# Mutating a nanobody against a secreted protein

The target is a secreted protein, or possibly one domain of it. The site combines a helical stretch with neighbouring strands and loops, and offers both hydrophobic and charged side chains. All structures and binding outcomes here come from computation, not measurement.

Target sequence: MTEDGVPGVGVAVHDSGSGRVGLVASHRSPHVLLRPLDGGREWEADPGHLRPLSRAEFLSAQLAEVNARSRHPRPC

Starting nanobody: EVQLVESGGGLVQAGESLRLSCAASGSISGVLATGWYRQPPGKQREGVAAIDPGGGTAYAESVKGRFAISKANAKNTVYLQMNSLRPEDTAVYYCKVLSKGAAYWGQGTQVTVSS

Folding the sequences together gives this model.
Amino acid sequence: MTEDGVPGVGVAVHDSGSGRVGLVASHRSPHVLLRPLDGGREWEADPGHLRPLSRAEFLSAQLAEVNARSRHPRPC
Amino acid sequence: EVQLVESGGGLVQAGESLRLSCAASGSISGVLATGWYRQPPGKQREGVAAIDPGGGTAYAESVKGRFAISKANAKNTVYLQMNSLRPEDTAVYYCKVLSKGAAYWGQGTQVTVSS
């Protein structure tokens, strides 16, 4: 957890804005840059939409279908 | 540049076992998880098993009770023990290491299970 309550770099989060799980790659105020777990393109997220994953949720996200074409790459 | 090398694939009969290995060519700092994935013929790649640094594991429902993921930290190696293999387990199997900075993928090893 960072000093302003935004999840820290390297923390796995769910982004309710996009419906996606990612790792916090950097803080780029007013947004956070997230990295997909499969190594695809990063995306910008609203820090207010982020929820840190539990260990169990993170492991389950690792098993989620690896996106070549089936994931939704853009937030809603 | 770190590379992942899968080994242990091959052609086996249904009901037999194989053990896959995934070794990194160097050190990867900040490892968050390691996993095995497979791509059956004509299908999308799917997750099989994952393990975290604390030893927590997760499995796809289709492989629970048959497959076991494990790691040997001293060797920087992750294993997938595949027991009671079925023809539907036929796929190219990939190793992935997720670190804070990047995801690393192996080139894959073919597993073929004949009936």

Residues are numbered sequentially along each chain, not by an antibody scheme. Each round mutates the binder's baseline, the best design so far, and is judged against it.

1. In CDR2, A50 lightly brushes target L59, Q62 and L63, and G55 grazes target R55. How would you characterise the impact of A50Y+G55Y on the bound state? It is predicted to be greatly destabilised. No reliable bound arrangement emerges, so new contacts cannot be read. Two large rings replacing tiny residues may crowd the helix, though either could be responsible.

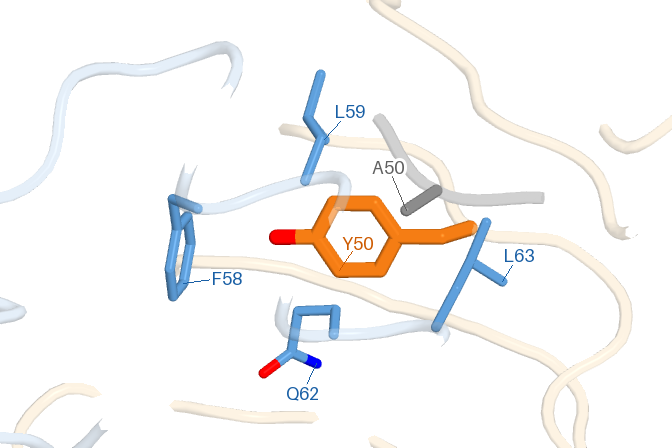
A50Y is shown near target F58, L59, Q62 and L63, with the old side chain gray, the new one orange and the target's residues blue. These views use one predicted model apiece and draw its polar contacts as dashes; the text counts only contacts that most of the models share.

2. In CDR3, S99 skims target L23, and the backbone of K100 hydrogen-bonds to target R35. Is S99M+K100D likely to make the binder stickier? No, likely far less sticky. The model cannot place the binder with confidence. Added bulk or reversed charge might disturb the loop, but there are no contacts to show which.

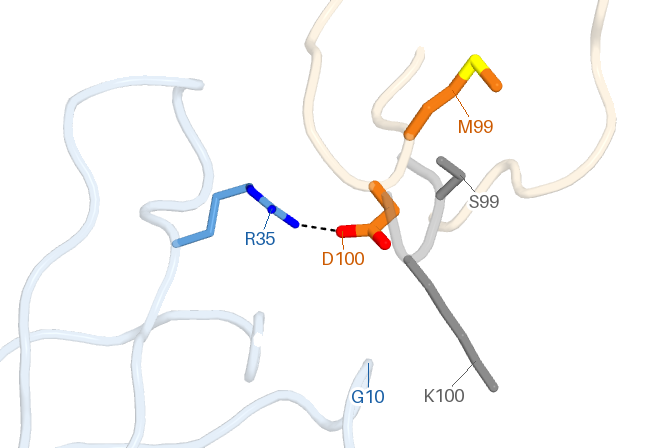
S99M and K100D are shown with target G10 and R35.

3. Binder G54 and G56 both graze target R55, and G56 also brushes target L59. Is binding worse or better with G54D+G56S? Neither; it is predicted to be about unchanged. D54 forms a salt bridge with R55, while S56 only skims L59. An exposed ion pair may earn little more than it costs to strip away water.

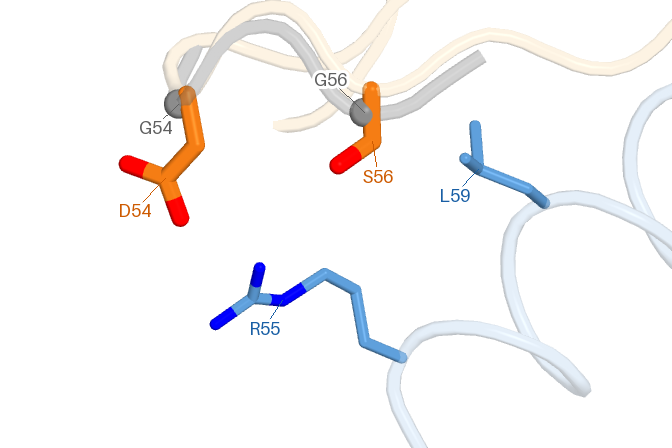
G54D and G56S are shown with target R55 and L59.

4. The same two glycines change again, along with G101, which grazes target R35. What does G54Y+G56E+G101Y do to the interaction? Nothing notable; it is expected to hold. Y54 lies against target R55, E56 stays peripheral, and the Y101 backbone hydrogen-bonds to R35. These contacts bring no clear net gain, and the starting design remains the baseline.

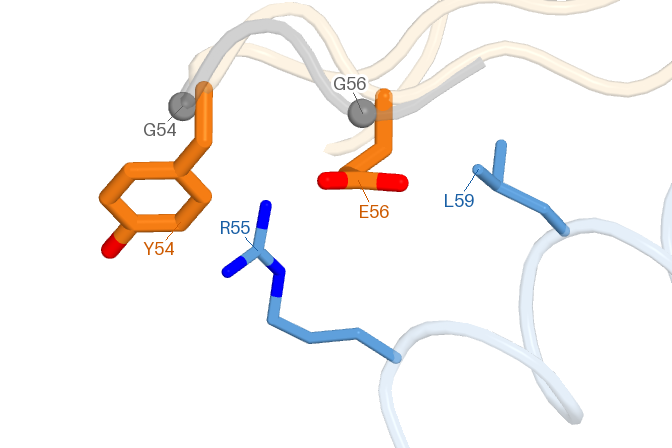
G54Y and G56E are shown with target R55 and L59.

5. Binder G56 sits at the edge of target R55 and L59, while A58 rests on L59. Is the G56E+A58V variant better, worse or the same for binding? Better, by prediction. E56 settles against R55, V58 reaches target L63 as well as L59, and binder A50 now meets target Q62. Valine plausibly covers the two leucines better than alanine, although its effect is not isolated. Both mutations enter the baseline.

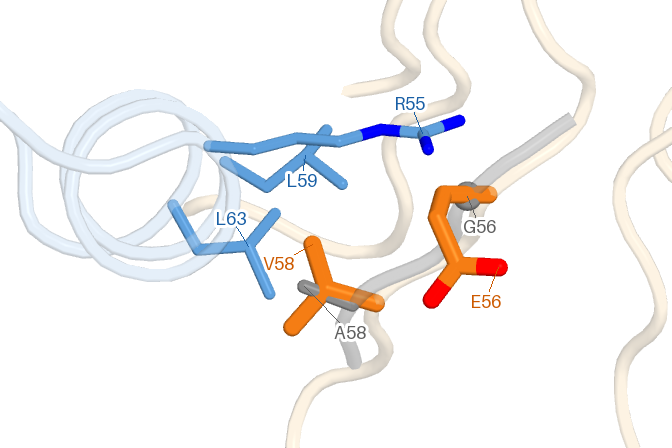
G56E and A58V are shown with target R55, L59 and L63.

6. Binder L32 in CDR1 leans on target L23 and F58, A50 meets target Q62, and the G101 backbone bonds to target R35. Does L32M+A50V+G101N bring about stronger binding? No, predicted binding weakens. All three keep their partners and V50 adds target L63, but binder W105 loses its packing against target D38. So small a shift does not clearly explain the decline.

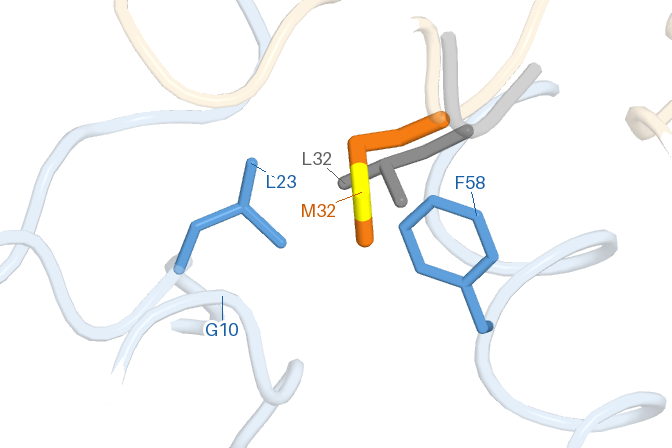
L32M is shown with target G10, L23 and F58.

7. Binder A33 nestles against target F58 and Q62, D52 forms a salt bridge with target R55, and G101 bonds to target R35. How does A33H+D52N+G101R affect the bound state? It is greatly destabilised in the model. H33 gains a hydrogen bond to Q62, but the salt bridge and the bond to R35 disappear, as does the bond from binder Y37 to the Q62 backbone. Losing several polar links probably outweighs gaining one.

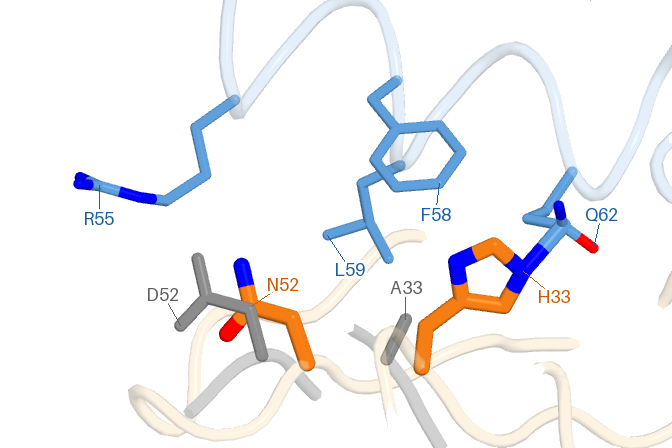
A33H and D52N are shown with target R55, F58, L59 and Q62.

8. Binder V58 covers target L59 and L63, Y59 brushes L63, and G101 bonds to target R35. Is V58Y+Y59F+G101S likely to make the binder stickier? No, likely much less sticky. Y58 keeps both leucines and hydrogen-bonds to target S60, but F59 has no lasting contact and S101 merely grazes R35. Binder Q44 and R45 gain bonds to target R71 and S70, while W105 lets go of target D38. The larger ring may tilt the binder away from that loop.

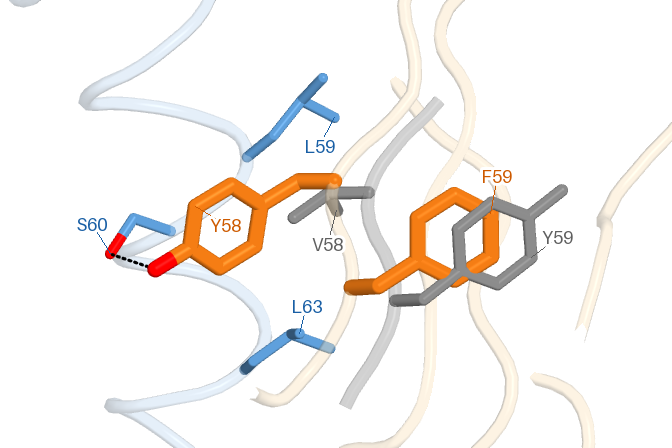
V58Y and Y59F are shown with target L59, S60 and L63.

9. Binder E56 lies against target R55, and S99 skims target L23. Is binding worse or better with E56Y+S99N? Far worse, as computed. Y56 touches both R55 and target L59, and N99 still only skims L23. Elsewhere, binder A50 leaves target Q62 and W105 leaves target D38. A local gain seems to come with a poorer overall fit, though the responsible mutation is unclear.

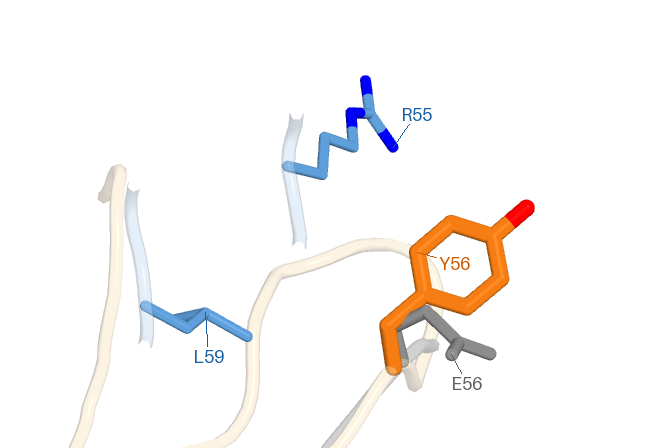
E56Y is shown with target R55 and L59.

10. Binder T57 grazes target L59, while L98 sits among target L23, L37 and F58. What does T57I+L98G do to the interaction? It is predicted to loosen it greatly. I57 remains marginal, G98 makes no lasting contact, and binder W105 again parts from target D38. Removing the side chain probably leaves the hydrophobic patch uncovered and the loop more flexible.

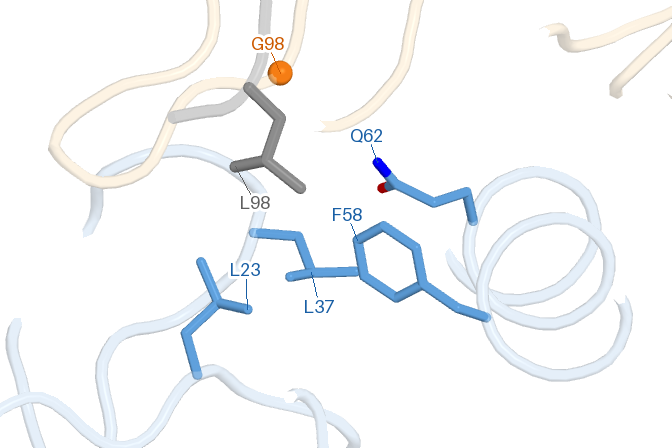
L98G is shown with target L23, L37, F58 and Q62.

11. Binder L32 touches target L23 and F58, E56 meets target R55, and Y59 brushes target L63. Is the L32F+E56D+Y59D variant better, worse or the same? Worse, in the prediction. F32 keeps the same partners, but binder A33 loses F58. The shorter D56 no longer reaches R55, and D59 stays marginal. Lost reach or crowding by the ring could each contribute.

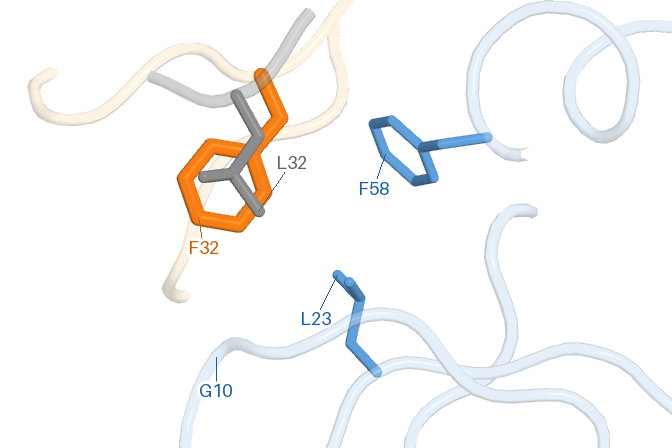
L32F is shown with target G10, L23 and F58.

12. Binder A33 rests against target F58 and Q62, and L98 against target L23, L37 and F58. Does A33G+L98V bring about stronger binding? No; modelled binding roughly matches the baseline. Both smaller residues touch the target only lightly, so the contacts do not explain the tolerance. Valine may retain just enough hydrophobic bulk where glycine has none. Neither mutation is kept.

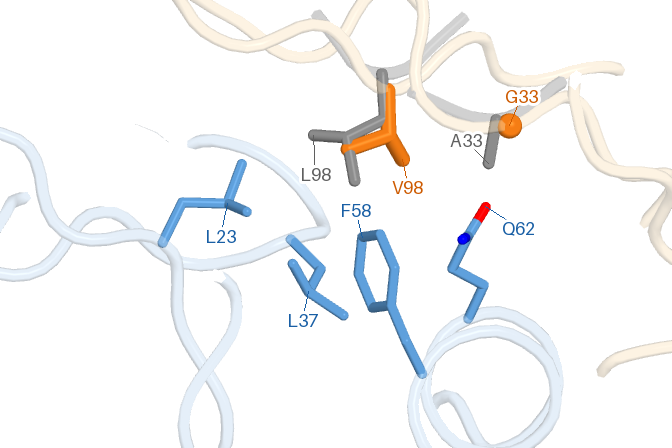
A33G and L98V are shown with target L23, L37, F58 and Q62.

13. Binder D52 pairs with target R55, and A103 lies against target D38. How would you characterise the impact of D52Y+A103N on the bound state? It is predicted to be severely destabilised. No dependable complex is obtained. Tyrosine removes a charge and adds bulk beside the helix, a plausible cause, although N103 may share the blame.

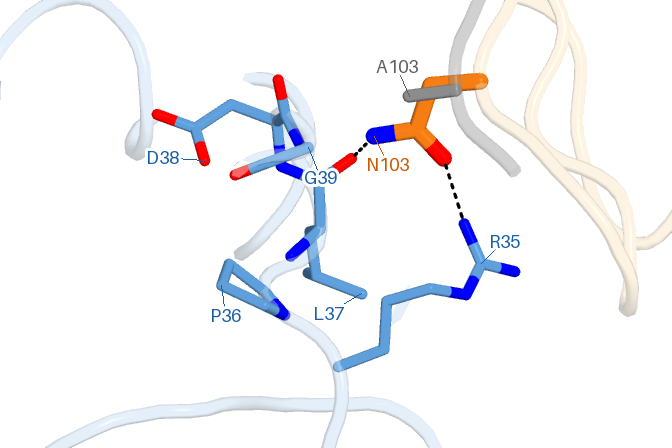
A103N is shown with target R35, P36, L37, D38 and G39.

14. Binder V58 spans target L59 and L63, and the G101 backbone bonds to target R35. Is V58A+G101R likely to make the binder stickier? No, likely far less sticky. A58 loses L63, even as R101 keeps the backbone bond and binder E56 gains a salt bridge with target R55. This fits a preference for valine at 58, but placing a positive charge near R35 may also hurt.

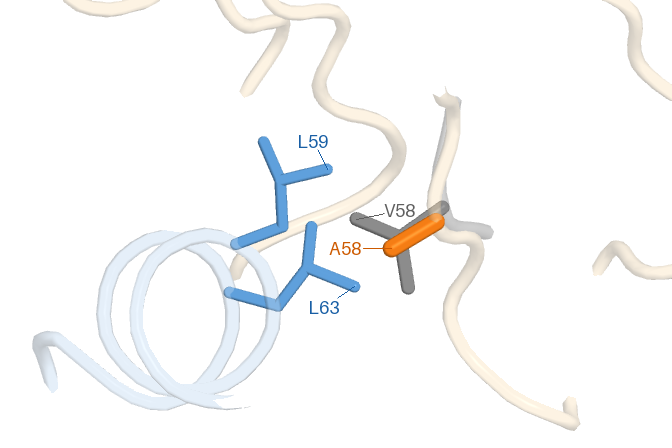
V58A is shown with target L59 and L63.

15. Binder D52 pairs with target R55, while K100 touches target G10 and bonds through its backbone to target R35. Is binding worse or better with D52Y+K100R? Much worse, by prediction. Again the binder finds no convincing placement. Since lysine to arginine is conservative and round 13 ends the same way, the shared D52Y is the likelier cause.

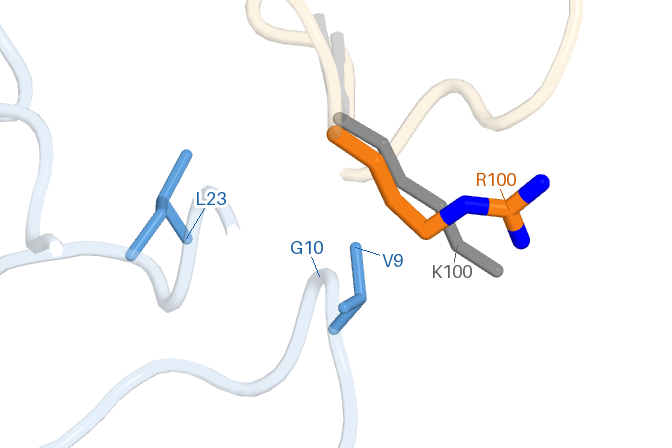
K100R is shown with target V9, G10 and L23.

16. Binder T34 has no lasting target contact, and the G101 backbone bonds to target R35. What does T34S+G101Y do to the interaction? It is predicted to tighten it. S34 stays off the target and Y101 keeps the same bond, so contacts offer no explanation. Loop shape may matter, but G101Y is also present in the neutral round 4 and cannot claim the credit alone. Both mutations join the baseline.

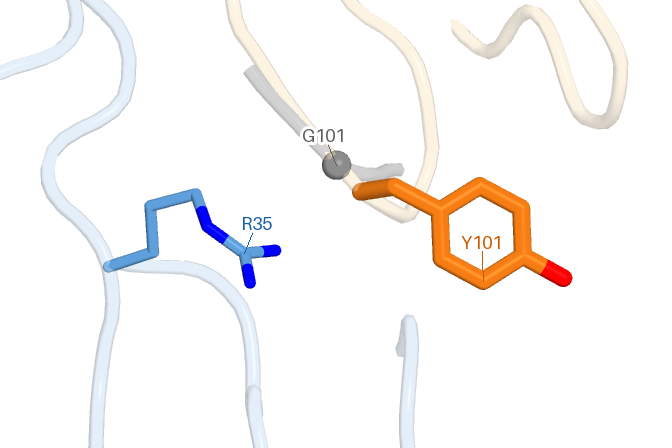
G101Y is shown with target R35.

17. Binder I51 grazes target L59, while D52 touches L59 and forms its salt bridge with target R55. Is the I51E+D52G variant better, worse or the same? Worse, as modelled. Both new residues only skim L59, and the salt bridge is gone. Losing the aspartate's contacts may matter, as may putting a charge at 51, a position that usually faces a nanobody's core.

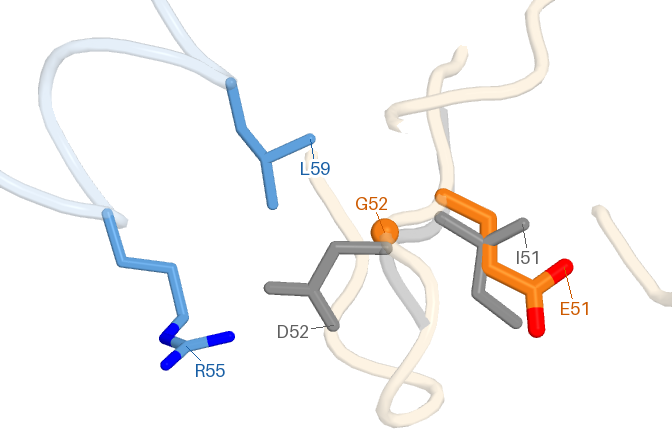
I51E and D52G are shown with target R55 and L59.

18. Binder G30 has no lasting target contact, G54 grazes target R55, and L98 sits among target L23, L37 and F58. Does G30H+G54Y+L98F bring about stronger binding? Yes, stronger binding is predicted. H30 stays clear of the target, while Y54 lies against R55 and hydrogen-bonds to it. F98 keeps the leucine's partners and adds target R35 and Q62, and the binder's S99 backbone bonds to R35. Fuller coverage by the rings probably outweighs the losses, which include D52's salt bridge, though no mutation is isolated. All three are kept.

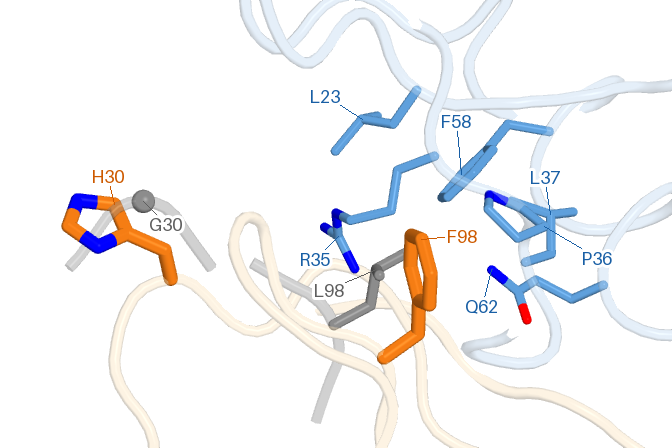
G30H and L98F are shown with target L23, R35, P36, L37, F58 and Q62.

The round 18 design is the best overall, with a confidently modelled interface and far better predicted binding than the start. It carries G30H+T34S+G54Y+G56E+A58V+L98F+G101Y.

Final nanobody: EVQLVESGGGLVQAGESLRLSCAASGSISHVLASGWYRQPPGKQREGVAAIDPYGETVYAESVKGRFAISKANAKNTVYLQMNSLRPEDTAVYYCKVFSKYAAYWGQGTQVTVSS

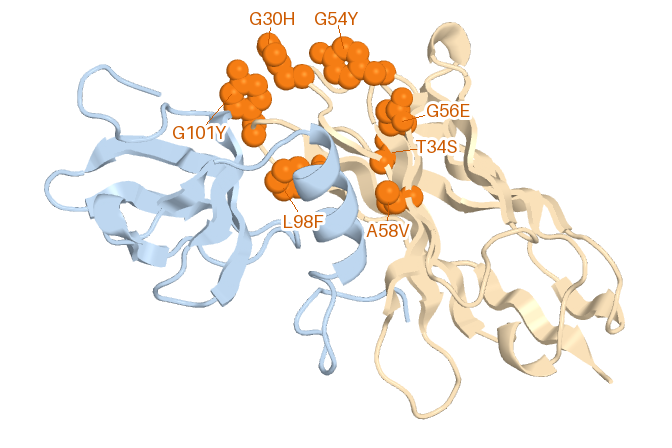
The whole final complex is shown with the target pale blue, the binder pale orange and the side chains that differ from the start as orange spheres.

The predictions favor covering two hydrophobic patches on this target. Target L23, L37 and F58 take a hydrophobic side chain at binder position 98, phenylalanine in the best design, with L32 alongside. Target L59 and L63 appear to suit a compact valine at 58, with alanine retained at 50.

Around these patches, the favored design meets target R55 with Y54 and keeps D52 against target L59. Every variant replacing D52 is predicted to bind less well, yet its salt bridge is absent from the best design, so size or loop shape may count as much as charge. Binder K96 hydrogen-bonds to target L37 and Q62, the backbone at 99 and 100 to target R35, and framework Y37 and W105 to the backbones of target Q62 and D38.

With the caution that mutations always come in groups, the predictions argue against tyrosine at binder position 52, glycine at 98, arginine at 101, and bulky rings at 50 with 55, or at 56 or 58. They favor a fit that holds both the target's helix and its R35 to D38 stretch over an extra hydrogen bond or salt bridge gained at that fit's expense.